Researcher: What surface does the binder cover on this target, a Pseudomonas leucine-responsive transcriptional regulator of the Lrp/AsnC family?

Target sequence: MSGLDSIDQKILQILTADARTSISEIARRVHKSRTAVESRIERMEAQGTILGYTVRCAADSHCGPGHTSFMQFVNNGTDVCSQVWDSIKDHPGVLEAYSLFGNVDMLVRYDHVTIGNVVDFKETVLATGLVRSVVIMPVLRHWQHQ

Starting binder, a 77-residue minibinder: DSDGELTISIDDDDDYDSQQLVLDFLRLVLANHDDDIDIIIEIDNDNELRITFDNSDDAEYYKELLKDYLEKVKRRR

Modeller: It covers a helix, a neighbouring strand and the loop that follows. The binder's first helix lies against target Ile115 and Pro138, while its second strand pairs with the target's strand at Ile136. All structures and outcomes here are computed predictions, plausible but unverified by measurement.

Researcher: What does the first round, Q20D+I41V, do?

Modeller: The modelled interface improves, making this the current lead. On the binder's first helix, Asp20 keeps glutamine's hydrogen bond to the target's Ile115 backbone and adds contact with Thr114. On the second strand, Val41 touches target Pro138 as well as Leu140. Binder Arg27 loses its hydrogen bond to target His67. The shorter side chains may fit more snugly, but neither swap can be credited alone.

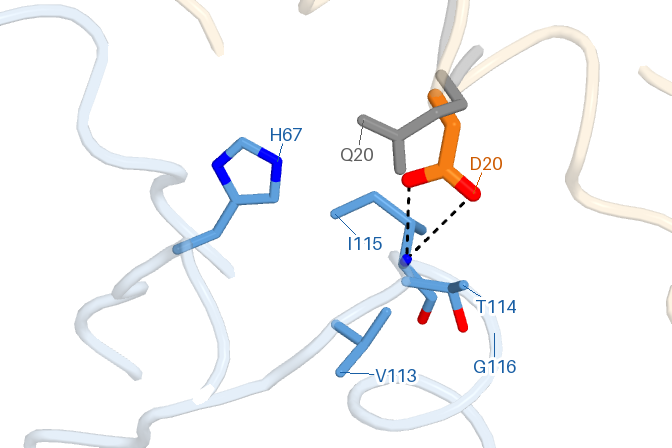
Q20D beside target Thr114 and Ile115, with the old side chain gray, the new one orange and target residues blue. Throughout, dashed lines are the polar contacts of just the one model drawn; the text counts only contacts that most of the models share.

Researcher: And D20S+L30Q+N45Y?

Modeller: It ranks much worse, with no dependable pose. In the lead, helix residue Leu30 rests on target Leu140 and Arg141, and loop residue Asn45 hydrogen-bonds to target Lys122 and Val134. Polar glutamine or bulky tyrosine could disturb these contacts, as could shortening Asp20.

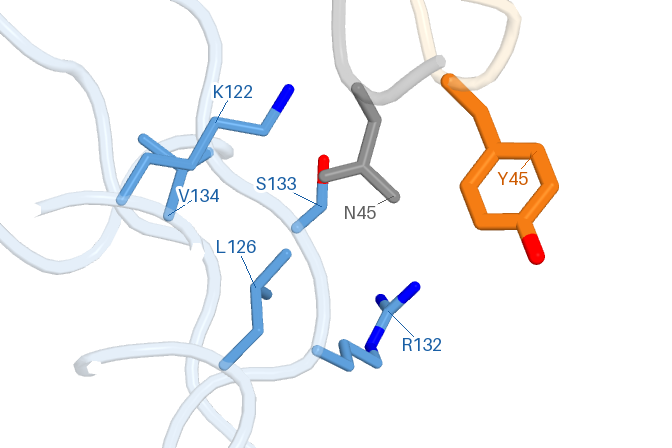
N45Y overlaid on the earlier pose, near target Lys122, Ser133 and Val134.

Researcher: How about L23K+E42A?

Modeller: The pair is predicted to be very harmful, and the binder's placement becomes uncertain. Lysine probably puts a charge where helix residue Leu23 meets the target's nonpolar Ile115 and Pro138. Alanine also removes most of the strand side chain that touches target Val135.

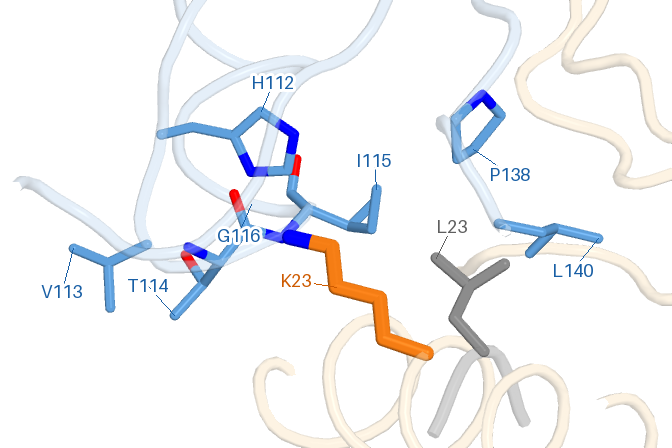
L23K overlaid on the earlier pose, near target Ile115 and Pro138.

Researcher: What happens with Q19A+D54E?

Modeller: It ranks about the same, so the lead stays. Binder helix position 19 only grazes target Ile115 with either side chain, and loop position 54 makes no lasting target contact.

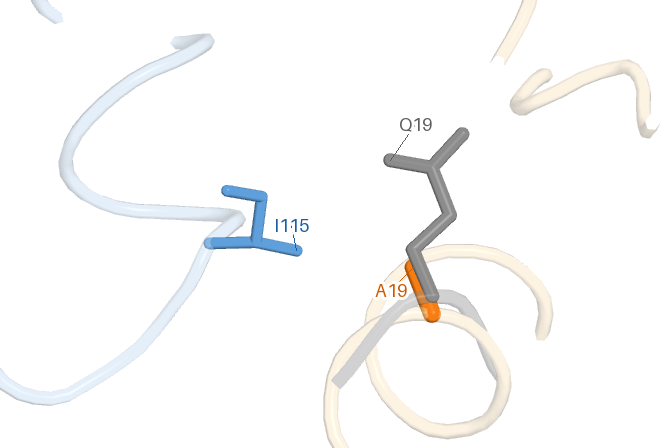
Q19A beside target Ile115.

Researcher: And L30W+V41E?

Modeller: The modelled interface deteriorates sharply, leaving no reliable pose. Glutamate would bring charge to the nonpolar spot Val41 fills against target Pro138 and Leu140, while tryptophan may crowd Leu30's site. Either could be responsible.

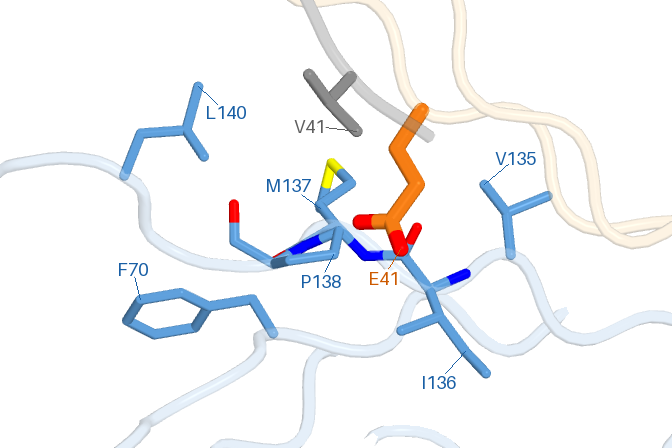
V41E overlaid on the earlier pose, near target Pro138 and Leu140.

Researcher: What about L23I+D44Y?

Modeller: It ranks far worse, though it still docks. Ile23 keeps leucine's partners, and Tyr44, on the second strand, keeps the backbone hydrogen bond to target Lys122 while adding contact with Val135. Binder Arg27 regains its bond to target His67. However, binder Asn45 loses its contacts with target Lys122, Ser133 and Val134, and binder Asp46 forms a salt bridge with Lys122 close to the like-charged Glu123. That loop rearrangement may outweigh the gains.

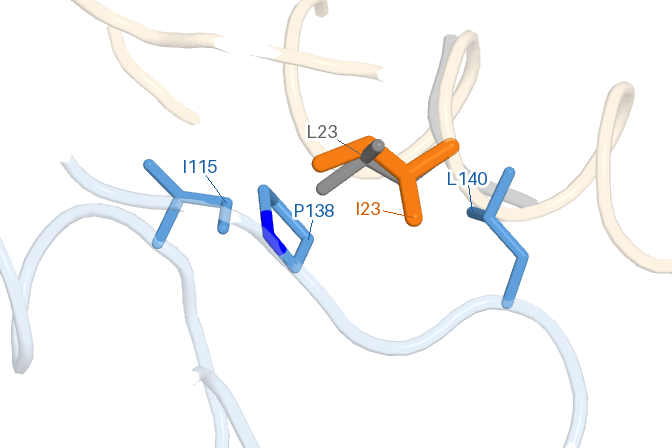
L23I beside target Ile115, Pro138 and Leu140.

Researcher: What does L26Q do alone?

Modeller: The binder is predicted to bind much more weakly, without a settled pose. Leu26, on the first helix, only brushes target Leu140, so contacts hardly explain this. It may support the binder's own hydrophobic core.

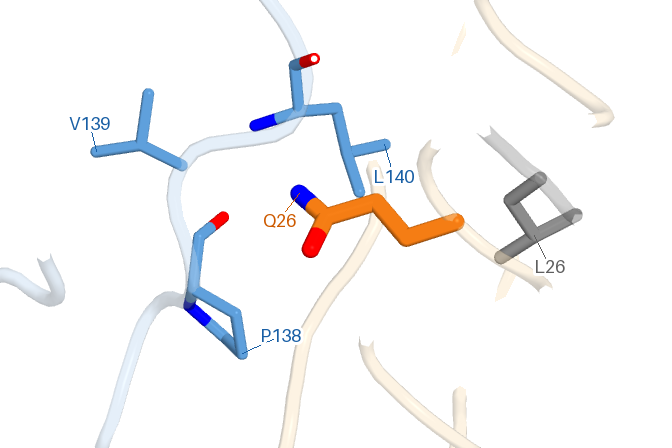
L26Q overlaid on the earlier pose, near target Pro138, Val139 and Leu140.

Researcher: And S18E+D20E?

Modeller: These helix swaps are predicted to be harmless, without displacing the lead. Position 18 makes no steady target contact either way. Glu20 reproduces aspartate's contacts with target Thr114 and Ile115, including the hydrogen bond, so either acid appears to suit.

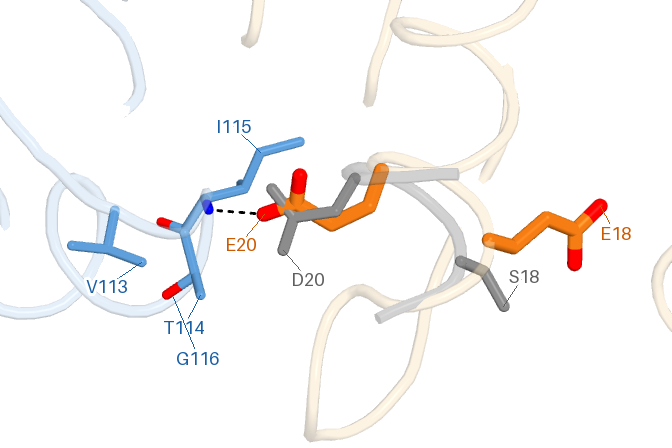
D20E and S18E, with target Thr114, Ile115 and Gly116.

Researcher: How does I39F+I43M fare?

Modeller: It ranks much worse, and no convincing pose emerges. In the binder's second strand, Ile39 touches target Leu140 at the start, while Ile43 sits against target Ile115 and Ile136 and pairs with the latter's backbone. Isoleucine's branched shape favors strands, so both replacements may loosen that arrangement despite being hydrophobic.

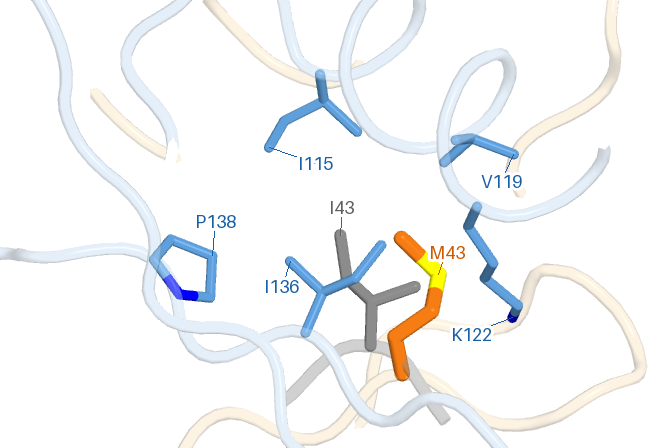
I43M overlaid on the earlier pose, near target Ile115, Val119 and Ile136.

Researcher: What about D20N+L30I+N45Q?

Modeller: The modelled interface deteriorates badly, with no trustworthy pose. The swaps look mild, but they remove a charge beside target Thr114, shift a branch beside Leu140 and lengthen the amide that bonds to Val134's backbone. Their effects cannot be separated.

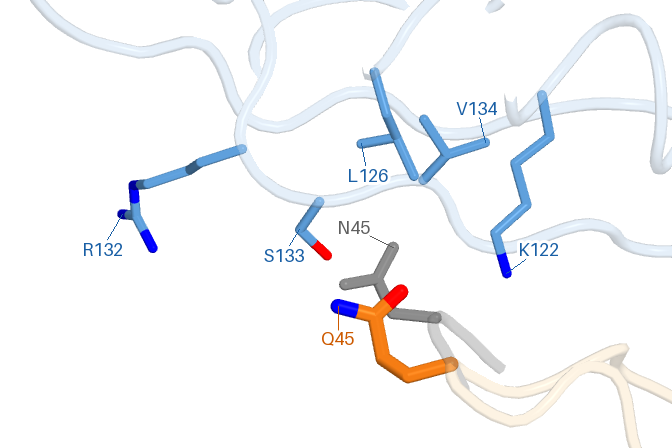
N45Q near target Lys122, Ser133 and Val134.

Researcher: And L30Y+N47D?

Modeller: This is predicted to be strongly harmful, leaving the docking unresolved. Asn47, on the binder's third strand, hydrogen-bonds to target Lys122 and Glu123. Aspartate cannot donate as the amide does and may repel Glu123. Tyrosine may also fit Leu30's site poorly.

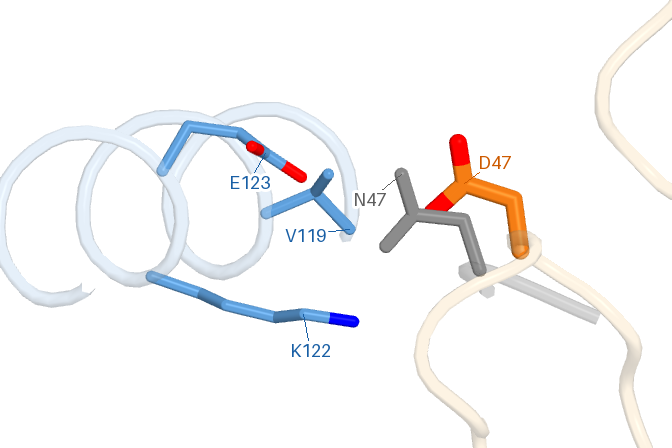
N47D overlaid on the earlier pose, near target Lys122 and Glu123.

Researcher: What does N47L give?

Modeller: It ranks far worse, again without a dependable pose. Leucine is close to asparagine in size but has no side-chain group to bond with target Lys122 or Glu123. This single swap suggests that the amide matters.

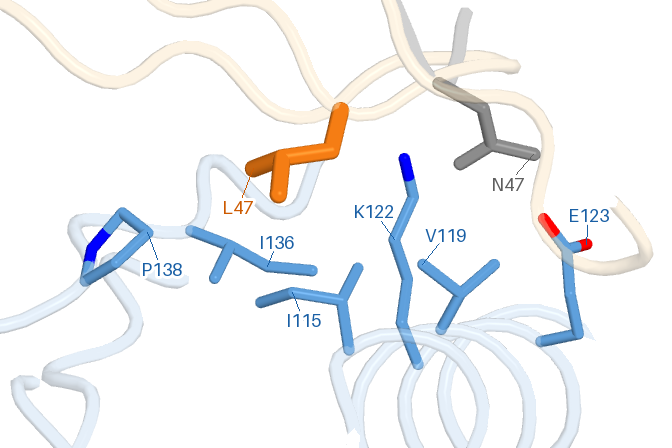
N47L overlaid on the earlier pose, near target Val119, Lys122 and Glu123.

Researcher: And E42M?

Modeller: The binder is predicted to bind more tightly and becomes the current lead. This strand position touches target Val135 before and after. Methionine probably suits that nonpolar neighbour better than charged glutamate does.

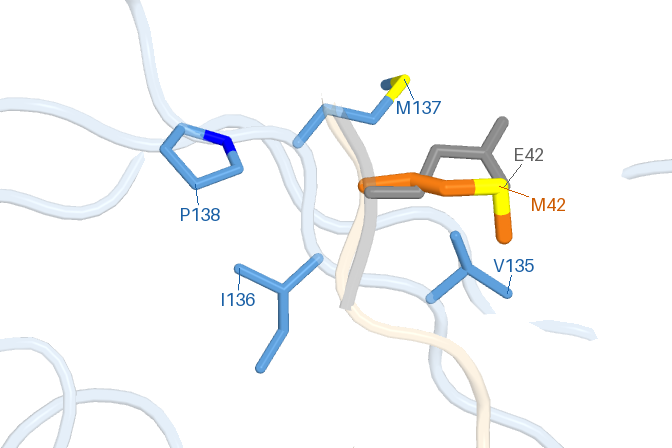
E42M beside target Val135, Ile136 and Met137.

Researcher: What about Q19A+D35P?

Modeller: It ranks better, and both swaps carry forward. Ala19, like glutamine, just skims target Ile115. Binder loop residue Asp35 forms a salt bridge with target Arg141 at the start but has no steady contact in the lead, and Pro35 only grazes that arginine. Since Q19A appears in an earlier neutral pair, proline stiffening the loop is a plausible, unproven explanation.

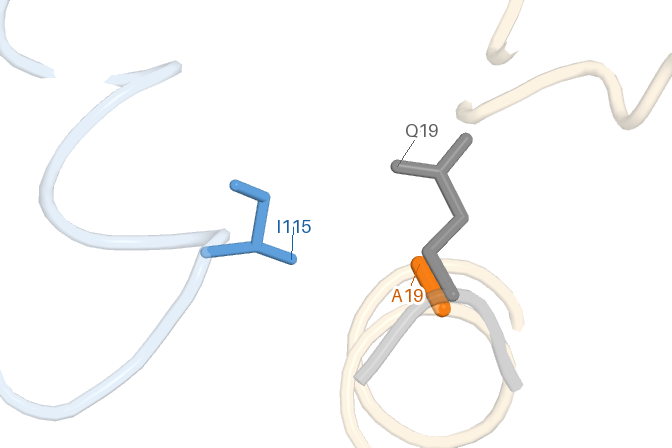
Q19A next to target Ile115.

Researcher: And T7I?

Modeller: The ranking is essentially unchanged, and the lead keeps threonine. Neither residue at this position on the binder's first strand engages the target.

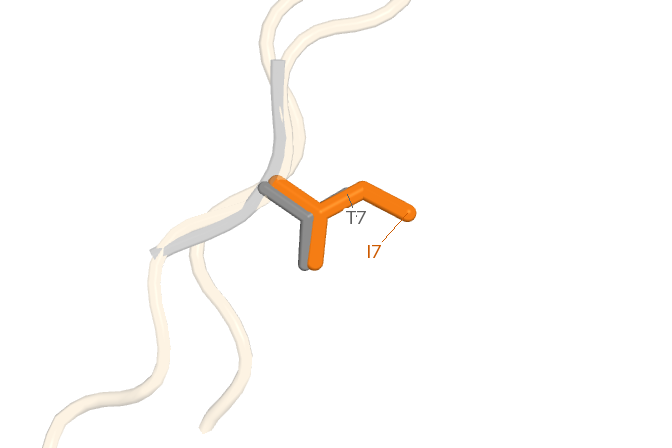
T7I, with no target residue close enough to draw.

Researcher: What does S2P+L49M+R50I do?

Modeller: The trio is predicted to be helpful and becomes the current lead. Position 2 lies in the binder's opening loop, and positions 49 and 50 in its third strand. None has steady target contact before or after, so any benefit may come through the binder's own fold.

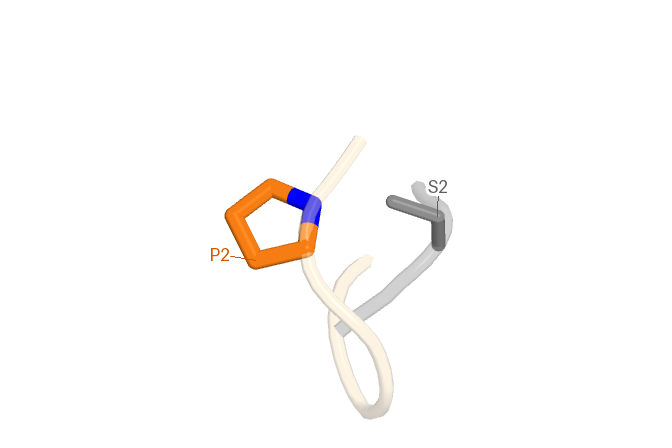
S2P with the old binder overlaid on the new pose, and no target residue close enough to draw.

Researcher: Which design is best overall?

Modeller: That one, carrying S2P+Q19A+Q20D+D35P+I41V+E42M+L49M+R50I. It ranks far better than the start, and its interface is confidently predicted. Target Arg141 now hydrogen-bonds to binder Ile37's backbone and forms a salt bridge with binder Asp38.

Final binder: DPDGELTISIDDDDDYDSADLVLDFLRLVLANHDPDIDIIVMIDNDNEMIITFDNSDDAEYYKELLKDYLEKVKRRR

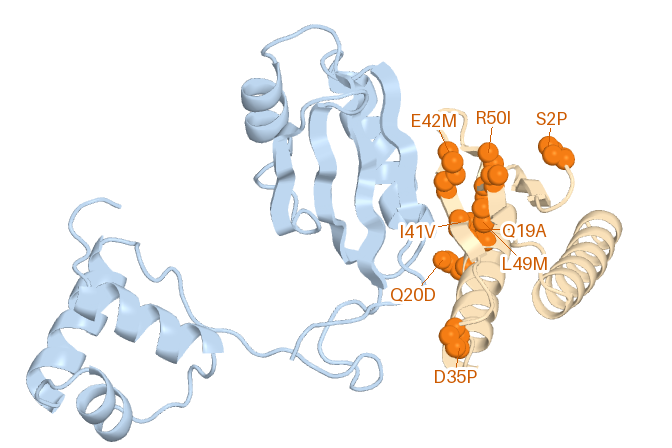
The final complex, with the target pale blue, the binder pale orange and side chains that differ from the start as orange spheres.

Researcher: So what does this target want from a binder?

Modeller: The predictions favor compact hydrophobic side chains over target Ile115, Ile136, Pro138 and Leu140, supplied by binder Leu23, Leu30, Val41 and Ile43, with Ile43's backbone pairing to the target strand. They also favor methionine at binder position 42 against target Val135, and leucine at 26, perhaps for the fold.

Around that core, they favor aspartate or glutamate at binder position 20 beside target Thr114 and Ile115, Asn45 reaching the target's Arg132 and Val134 backbone, and Asn47 bridging Lys122 and Glu123. Binder Tyr16 and Arg27, never varied, cover target Val119 and His67 respectively.

The clearest things to avoid are a polar residue at 26 and a nonpolar one at 47. Charge at 23 or 41, replacing Leu30 and disturbing the Asn45 loop also look unfavorable, though that evidence comes only from combined swaps.